# Designing a minibinder against a GPW/gp25 family protein

The target was a GPW/gp25 family protein from an uncultured Shewanella sp.

Target sequence: MHKSFPFQINQYGHIQEADDDKHLRDMMEQILFTIPGERVNRPEFGCGVQLLVFGSIQAEMLSVKQSMIQIELQKYLGHLMQLQAVNITAHESQLDILIRYLPFVGDQAKEVVFTR

Starting binder: SSDIEYFILDELEYLVEQSEDKNIYEQALKIIKNLKKIADKMPDSPIKDDFREALDKLEKYLEKKLAQ

The two are predicted to dock like this:
């Protein structure tokens, strides 16, 4: 049940906001880490961010991927949230992807970090 | 490896093809600027030339779309 079930301002808003935020984070994870081609019916879906660790990690490549993630998140989730920042930090063989966003349900900026 | 550059270019072309949003076209132009810097660091080769040509072609397409 990813669309709002009956929305009530205060009581259902808090419960619905928590469920909606988990749904947003789950969708962000799918967008970031699905490798294009993995989904037979949607072969172009996904950023495959984890593939960055197999190439030479240059500042320009991190910037490119941050911008592409911003576009993809806006495309799929822009009707549910205002995207505020995407930052990729690479160290050793690990990537941290920070997403700062403002869900339209609720009025408080949120931050999530995905590590791979 | 050259595989990651091909992958990135394919992703960018797809994003542009699926959009009619001028803000996305403007962001794609910024992405192309950075991809050109990456291309300039590649060894001279037909692969570099093909990659650069594809970037120039996409850039021209985006500039045309933004002028409409």
């Amino acid at each position: 049940m990813h669309k709002s079930f009956p929305f009530q301002i205060n009581q259902y808003g808090h419960i619905q906001e928590a469920d909606d935020d988990k749904h947003l984070r789950d969708m962000m994870e799918q967008i970031l880490f699905t490798i294009p081609g993995e989904r037979v019916n949607r072969p172009e879906f996904g950023c495959g961010v984890q593939l960055l660790v197999f190439g030479s990690i240059q500042a320009e490549m991190l910037s490119v991927k941050q911008s592409m993630i911003q576009i993809e998140l806006q495309k799929y989730l822009g009707h549910l949230m205002q995207l505020q920042a995407v930052n990729i930090t690479a160290h050793e063989s690990q990537l941290d992807i920070l997403i700062r966003y403002l869900p339209f349900v609720g009025d408080q900026a949120k931050e999530v970090v995905f590590t791979r | 490896s050259s595989d990651i550059e091909y992958f990135i270019l394919d992703e960018l072309e797809y994003l542009v093809e699926q959009s009619e949003d001028k803000n996305i076209y403007e962001q794609a132009l910024k992405i192309i600027k950075n991809l050109k810097k990456i291309a300039d660091k590649m060894p001279d080769s037909p692969i570099k030339d093909d990659f650069r040509e594809a970037l120039d072609k996409l850039e021209k397409y985006l500039e045309k779309k933004l002028a409409q």

All structures and outcomes described here were computed, and none was measured in an assay.

## Step 1. Positions 24, 31 and 34

Three substitutions in the binder's second helix, I to Q at position 24, I to V at position 31 and N to S at position 34, gave a large predicted loss. Originally, I24 lay against target I71, I31 covered target V64, S67 and M68, and N34 hydrogen-bonded to target S63. The variant could not be placed reliably, perhaps because it gave up hydrophobic surface at two sites. The starting design remained the current lead.

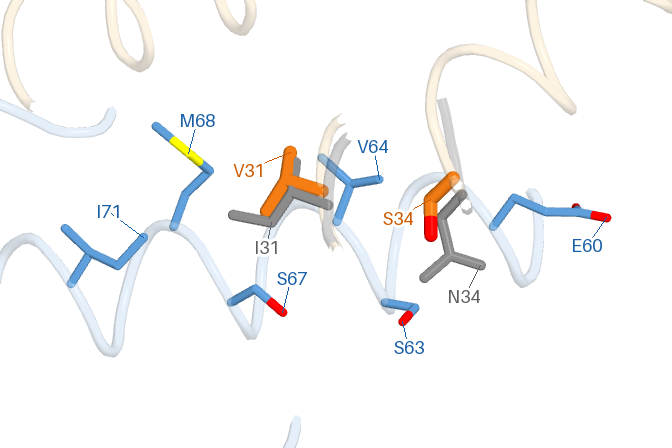
I to V at position 31 and N to S at position 34 near target S63, V64, S67 and M68, with old side chains gray, new ones orange and target residues blue. Dashes in these pictures mark polar contacts in a single prediction; some don't hold up in repeat predictions, and the text doesn't count them.

## Step 2. Positions 6, 27 and 31

With Y to F at position 6, Q to N at position 27 and I to V at position 31, the binder was predicted to bind more tightly. Position 6 had no lasting contact either way. N27 kept target I71 and added Q70, while V31 retained all the isoleucine's partners. Hydrogen bonds to target S63 and Q58 disappeared, but binder L15 reached target K75. Shorter side chains may have let the helices settle closer. All three substitutions were carried forward.

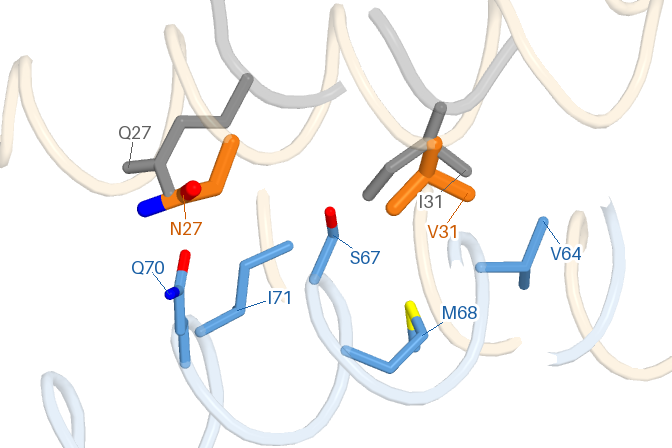
Q to N at position 27 and I to V at position 31 beside target V64, S67, M68, Q70 and I71.

## Step 3. Positions 14, 24 and 28

Y to V at position 14, T in place of I at position 24 and A to K at position 28 ranked far worse than the current lead. Y14 had rested on target E44, I24 had spanned target I71, Q74 and K75, and A28 had grazed I71. No dependable binding geometry emerged. Threonine offers less nonpolar surface than isoleucine, and lysine may have crowded the space alanine occupied.

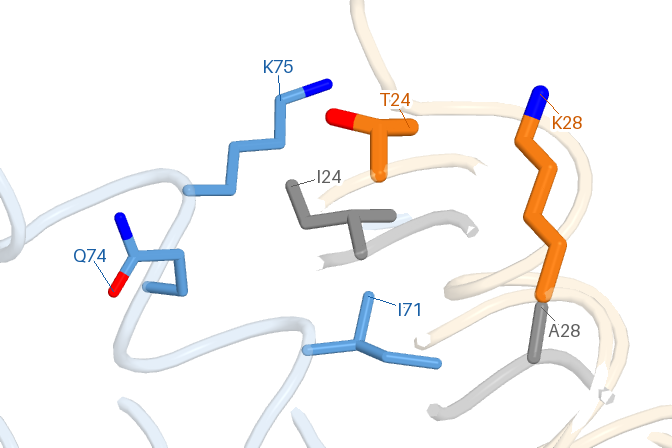
I to T at position 24 and A to K at position 28, overlaid on the earlier pose near target I71, Q74 and K75.

## Step 4. Positions 3, 11 and 17

A predicted gain followed D to E at position 3, E to R at position 11 and E to K at position 17. Positions 3 and 17 made no steady contact before or after. In the first helix, E11 had touched target P36 and M68 but sat near the like-charged target E72. R11 kept M68, formed a salt bridge with E72 and hydrogen-bonded to the backbone of target loop residues E44 and G46. Turning repulsion into attraction was the likeliest explanation, although no variant isolated it. This design became the current lead.

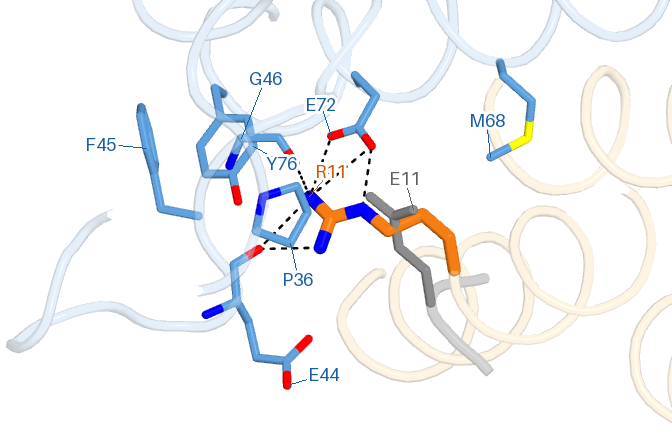
E to R at position 11 among target P36, E44, G46, M68 and E72.

## Step 5. Positions 21, 34 and 41

D to E at position 21, N to S at position 34 and K to M at position 41 were computed to be strongly unfavorable. Binder loop residue D21 had hydrogen-bonded to target Q74, N34 had touched target E60, and K41 had bonded to target Q58 and paired with E60. Methionine cannot form that salt bridge, and glutamate may have overreached Q74, but the modelled complex was too uncertain to tell.

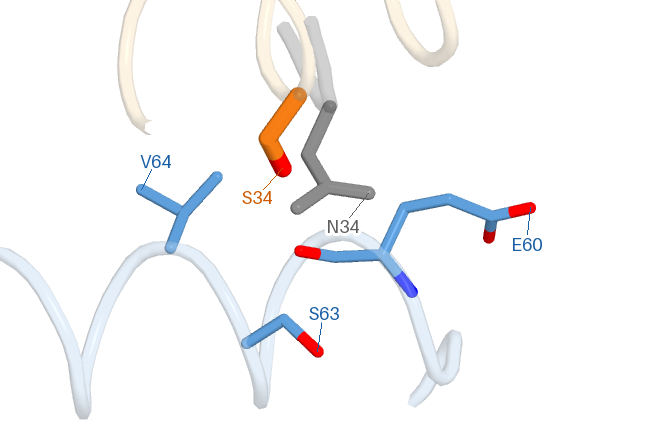
N to S at position 34, superimposed on the earlier pose near target E60, S63 and V64.

## Step 6. Positions 11, 12 and 28

The binder was predicted to bind much more weakly after R to K at position 11, L to R at position 12 and A to G at position 28. It had no convincing placement. Both R11 and L12 had leaned on target M68, whereas A28 only brushed target I71. Putting a charge in leucine's place against methionine was a plausible cause.

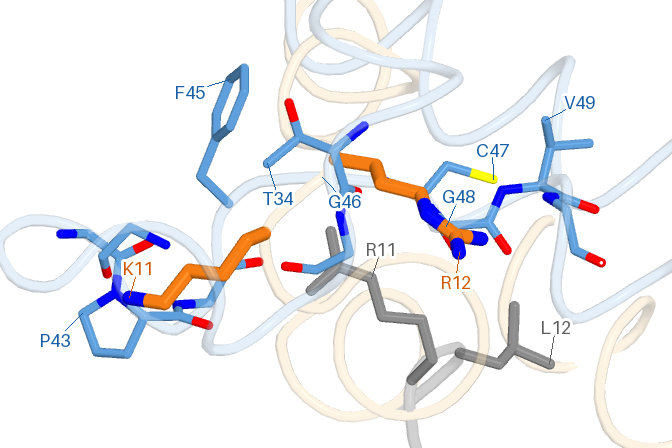
R to K at position 11 and L to R at position 12, overlaid on the earlier pose near target residues including E44, F45 and G46.

## Step 7. Positions 11, 28 and 35

R to H at position 11, A to R at position 28 and L to G at position 35 produced a large predicted loss. The variant's position was unresolved. Histidine lacks the reach and dependable charge that R11 brought to target E72, arginine added bulk beside target I71, and glycine removed the side chain that had covered target V64. Any of these could have contributed.

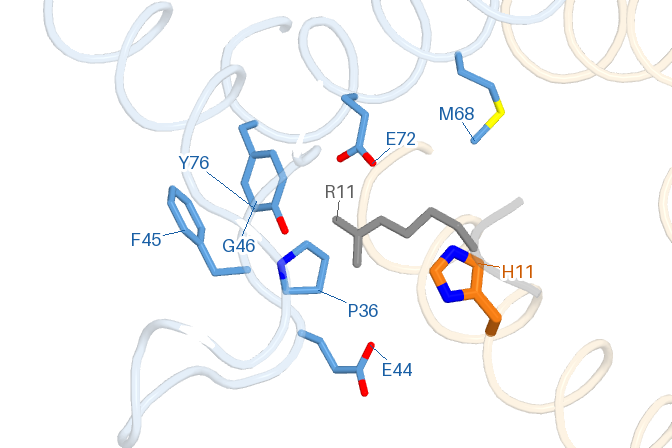
R to H at position 11, laid onto the earlier pose near target E44, G46, M68 and E72.

## Step 8. Positions 11, 18 and 24

Combining R to V at position 11, Q to A at position 18 and I to E at position 24 ranked far worse. Again no trustworthy complex was obtained. Q18 had only skimmed target K75, so the other substitutions were stronger suspects: valine could not reproduce R11's polar bonds, and glutamate brought charge to the site against target I71.

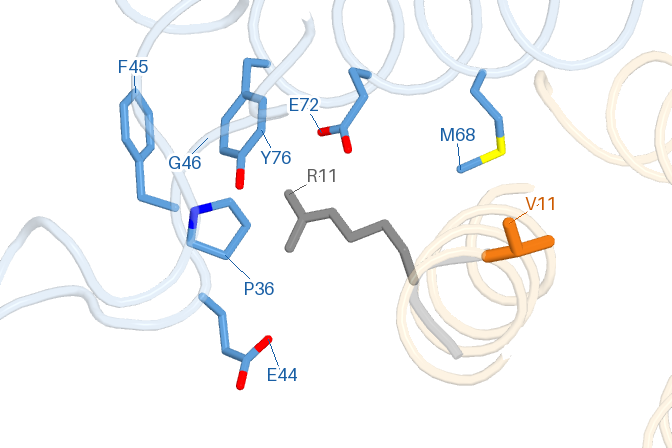
R to V at position 11, superimposed on the earlier pose near target E44, G46, M68 and E72.

## Step 9. Positions 11, 14 and 31

R to K at position 11, Y to I at position 14 and V to I at position 31 were computed to be unfavorable. K11 preserved arginine's backbone bonds and salt bridge, and I31 kept valine's partners. However, I14 scarcely reached target E44, and binder E5, I8 and L15 lost target M61, L52 and E72, respectively. Looser packing along the first helix may have outweighed a new hydrogen bond from binder Q18 to target K75.

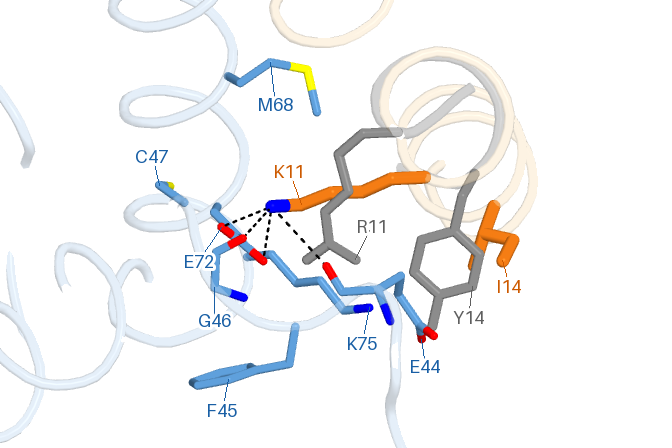
R to K at position 11 and Y to I at position 14 near target E44, G46, M68 and E72.

## Step 10. Positions 7, 14 and 15

A variant with F to Y at position 7, Y to W at position 14 and L to H at position 15 was predicted to bind more weakly. Y7 made firmer contact with target P36, and H15 kept leucine's partners, target I71, E72 and K75, while hydrogen-bonding to E72. W14 left target E44 for K75, which binder I24 no longer touched. That rearrangement may have cost more than the added bond supplied.

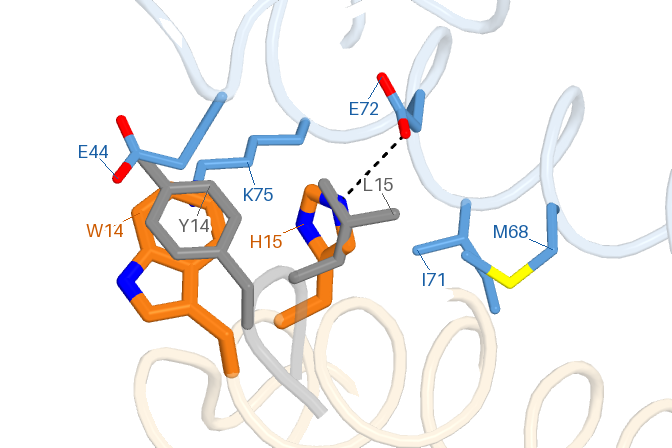
Y to W at position 14 and L to H at position 15 beside target E44, I71, E72 and K75.

## Step 11. Positions 8, 11 and 21

I to T at position 8, R to K at position 11 and D to E at position 21 gave a large predicted loss. The variant could not be positioned with confidence. I8 had contacted target L52, M61, V64 and M68, a hydrophobic patch that small, polar threonine probably suited poorly. The bond from binder D21 to target Q74 may also have suffered, whereas lysine had fitted position 11 in step 9.

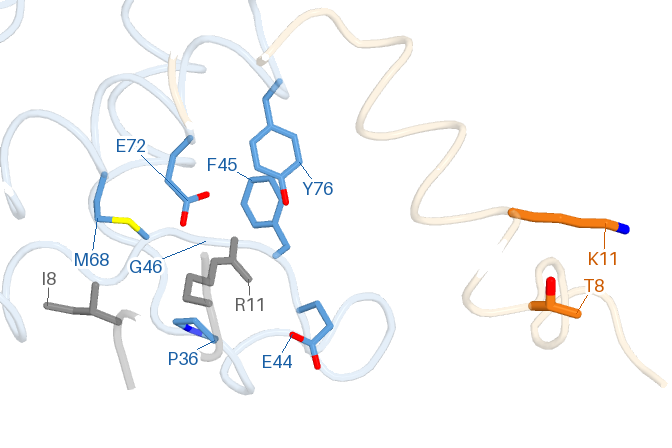
I to T at position 8 and R to K at position 11, overlaid on the earlier pose near target P36, E44, M68 and E72.

## Step 12. Positions 6, 7 and 63

F to M at position 6, F to R at position 7 and E to N at position 63 left the ranking essentially unchanged. Of these binder residues, only F7 had touched the target, lightly at P36, and R7 lost that contact. Positions so peripheral apparently tolerated quite different chemistry. The current lead was retained.

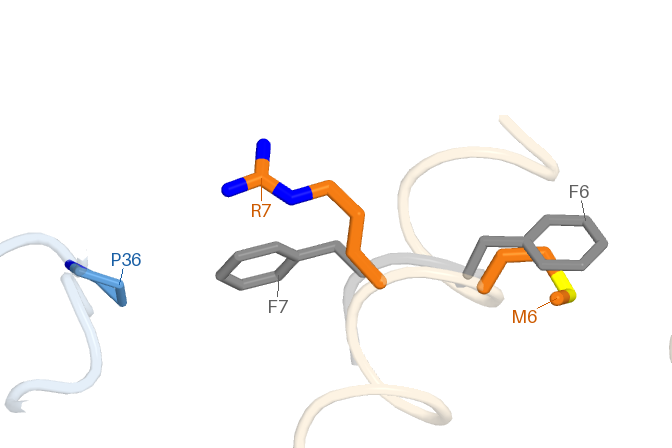
F to M at position 6 and F to R at position 7, with target P36.

## Step 13. Positions 23, 25 and 28

N to F at position 23, Y to F at position 25 and A to G at position 28 were computed to be favorable. N23 had made no steady contact, but F23, early in the second helix, lay against target Q70, Q74 and L83. Position 25 stayed out of contact, and G28, like alanine, just grazed target I71. The ring's added packing probably explained the gain, despite binder I8 losing target L52 and V31 losing target V64. All three substitutions entered the current lead.

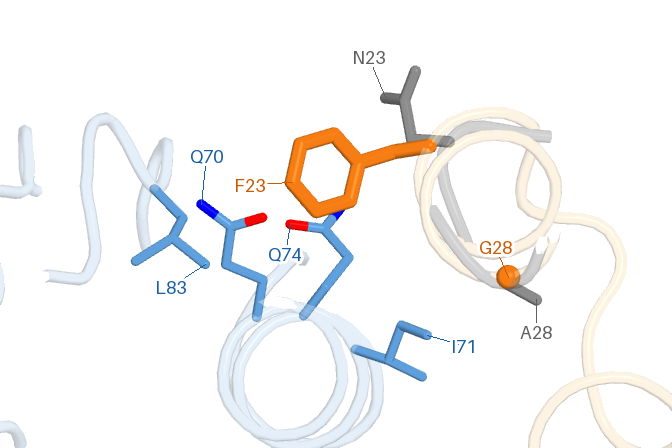
N to F at position 23 and A to G at position 28 near target Q70, I71, Q74 and L83.

## Step 14. Positions 13, 34 and 47

Predicted binding held about level with E to T at position 13, N to G at position 34 and I to E at position 47. Binder positions 13 and 47 had no regular partner on the target. G34 only brushed target E60 and V64, suggesting that asparagine's contact with E60 contributed little. The current lead stood.

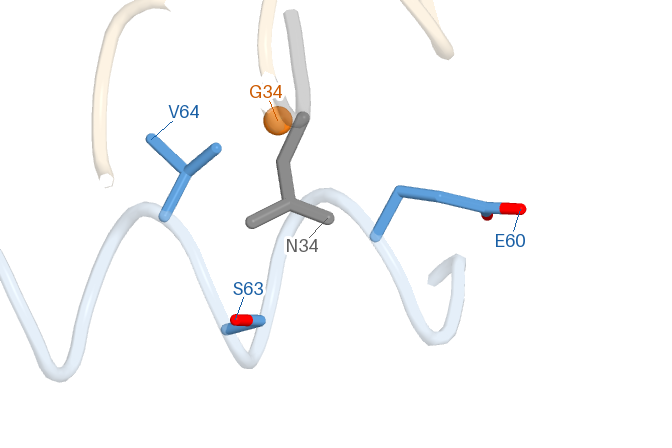
N to G at position 34 beside target E60, S63 and V64.

## Step 15. Positions 8, 11 and 15

I to Y at position 8, R to N at position 11 and L to Q at position 15 ranked about the same as the current lead, which was kept. N11 retained only target M68, giving up the salt bridge and backbone bonds. Y8 kept target M61 and V64 and traded M68 for a hydrogen bond to K65. Q15 stayed on target I71 and hydrogen-bonded to E72 and K75. These new bonds may have compensated for the missing arginine.

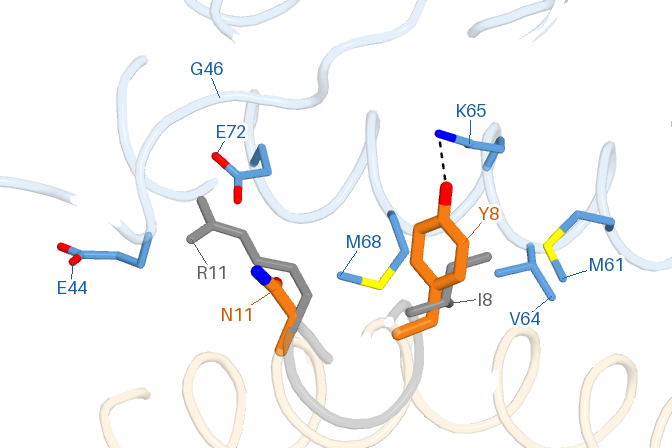
I to Y at position 8 and R to N at position 11 among target M61, V64, K65, M68 and E72.

## Step 16. Positions 5, 14 and 15

E to D at position 5, Y to K at position 14 and L to A at position 15 brought no clear predicted change and were not adopted. D5 drew back from target M61, and A15 kept only a faint contact with target I71. K14 added a salt bridge to tyrosine's former partner, target E44, possibly offsetting the lost packing.

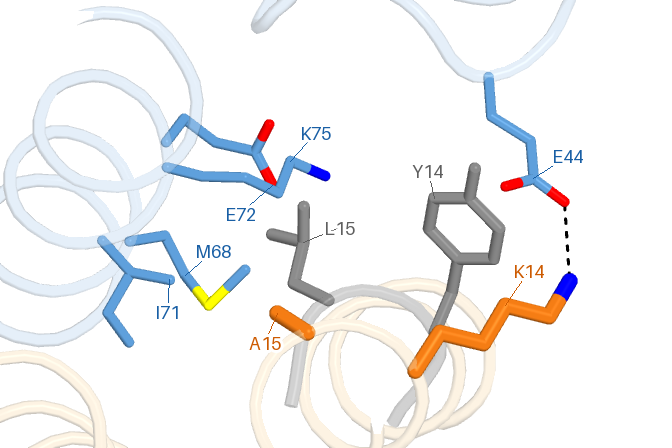
Y to K at position 14 and L to A at position 15 near target E44, I71, E72 and K75.

## Step 17. Positions 12, 23 and 34

L to I at position 12, F to Y at position 23 and N to D at position 34 were computed to be roughly neutral. I12 still met target M68, and Y23 kept target Q70 and Q74 but lost L83. D34 exchanged target E60 for V64 and a hydrogen bond to S63. The small gains and losses seemed to cancel, and the current lead stayed.

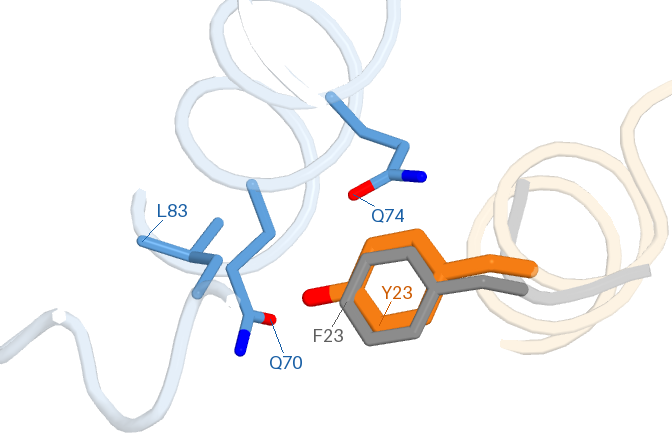
F to Y at position 23 beside target Q70, Q74 and L83.

## Step 18. Positions 8, 11 and 21

With I to M at position 8, R to W at position 11 and D to T at position 21, the binder was predicted to bind much more weakly. M8 shifted from target M61 toward K65. W11 touched target C47 and M68 but made none of arginine's polar bonds, and T21 lost target Q74. Binder L15, F23 and I24 each shed a contact too, suggesting that this end of the interface had loosened.

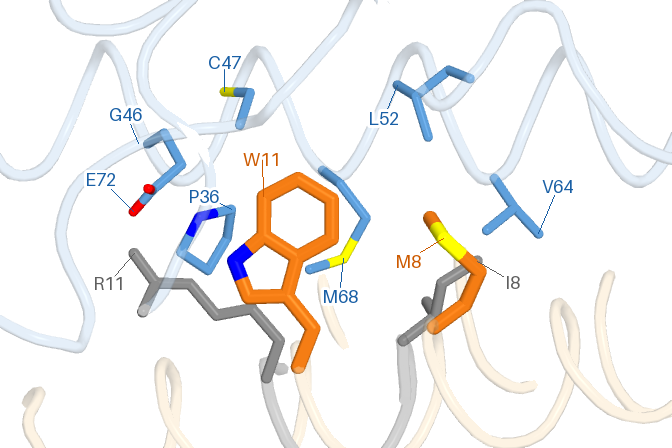
I to M at position 8 and R to W at position 11 near target C47, V64, M68 and E72.

## The final design

The best design came from step 13 and carried the substitutions of steps 2, 4 and 13. It ranked far better than the start, with a confidently predicted interface.

Final binder: SSEIEFFILDRLEYLVKQSEDKFIFENGLKVIKNLKKIADKMPDSPIKDDFREALDKLEKYLEKKLAQ

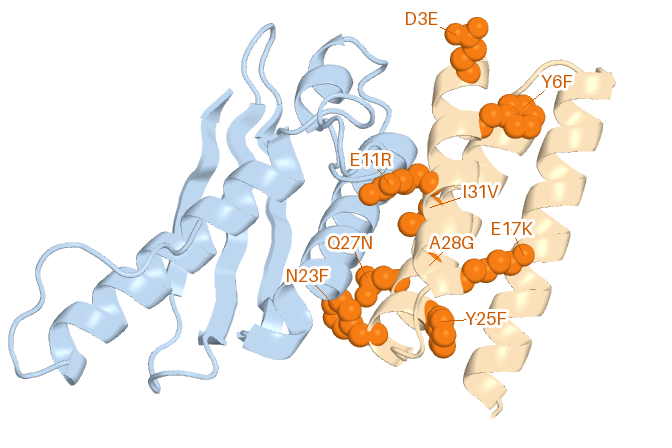
The final complex, with the target pale blue, the binder pale orange and side chains that differ from the start as orange spheres.

## What the predictions favor on this target

The predictions favored hydrophobic side chains at binder positions 8, 12, 24, 31, 35 and 38, covering target M61, V64, M68 and I71. An aromatic ring at position 23 extended this surface to target Q70 and Q74, with phenylalanine also reaching L83.

Around that core, they favored R11 bridging target E72 and the E44 and G46 backbone, although asparagine was tolerated alongside new hydrogen bonds elsewhere. Binder D21 against target Q74 and K41 against target E60 appeared worth keeping. Position 14 suited tyrosine or lysine facing target E44, while positions 15 and 34 accepted some smaller or polar residues.

Choices to avoid included an acid at position 11 beside target E72, small polar residues at position 8, charge at position 12, polar residues at position 24, long side chains at position 28 and replacement of D21. Because substitutions always came in groups, these preferences remained inferences from computed results.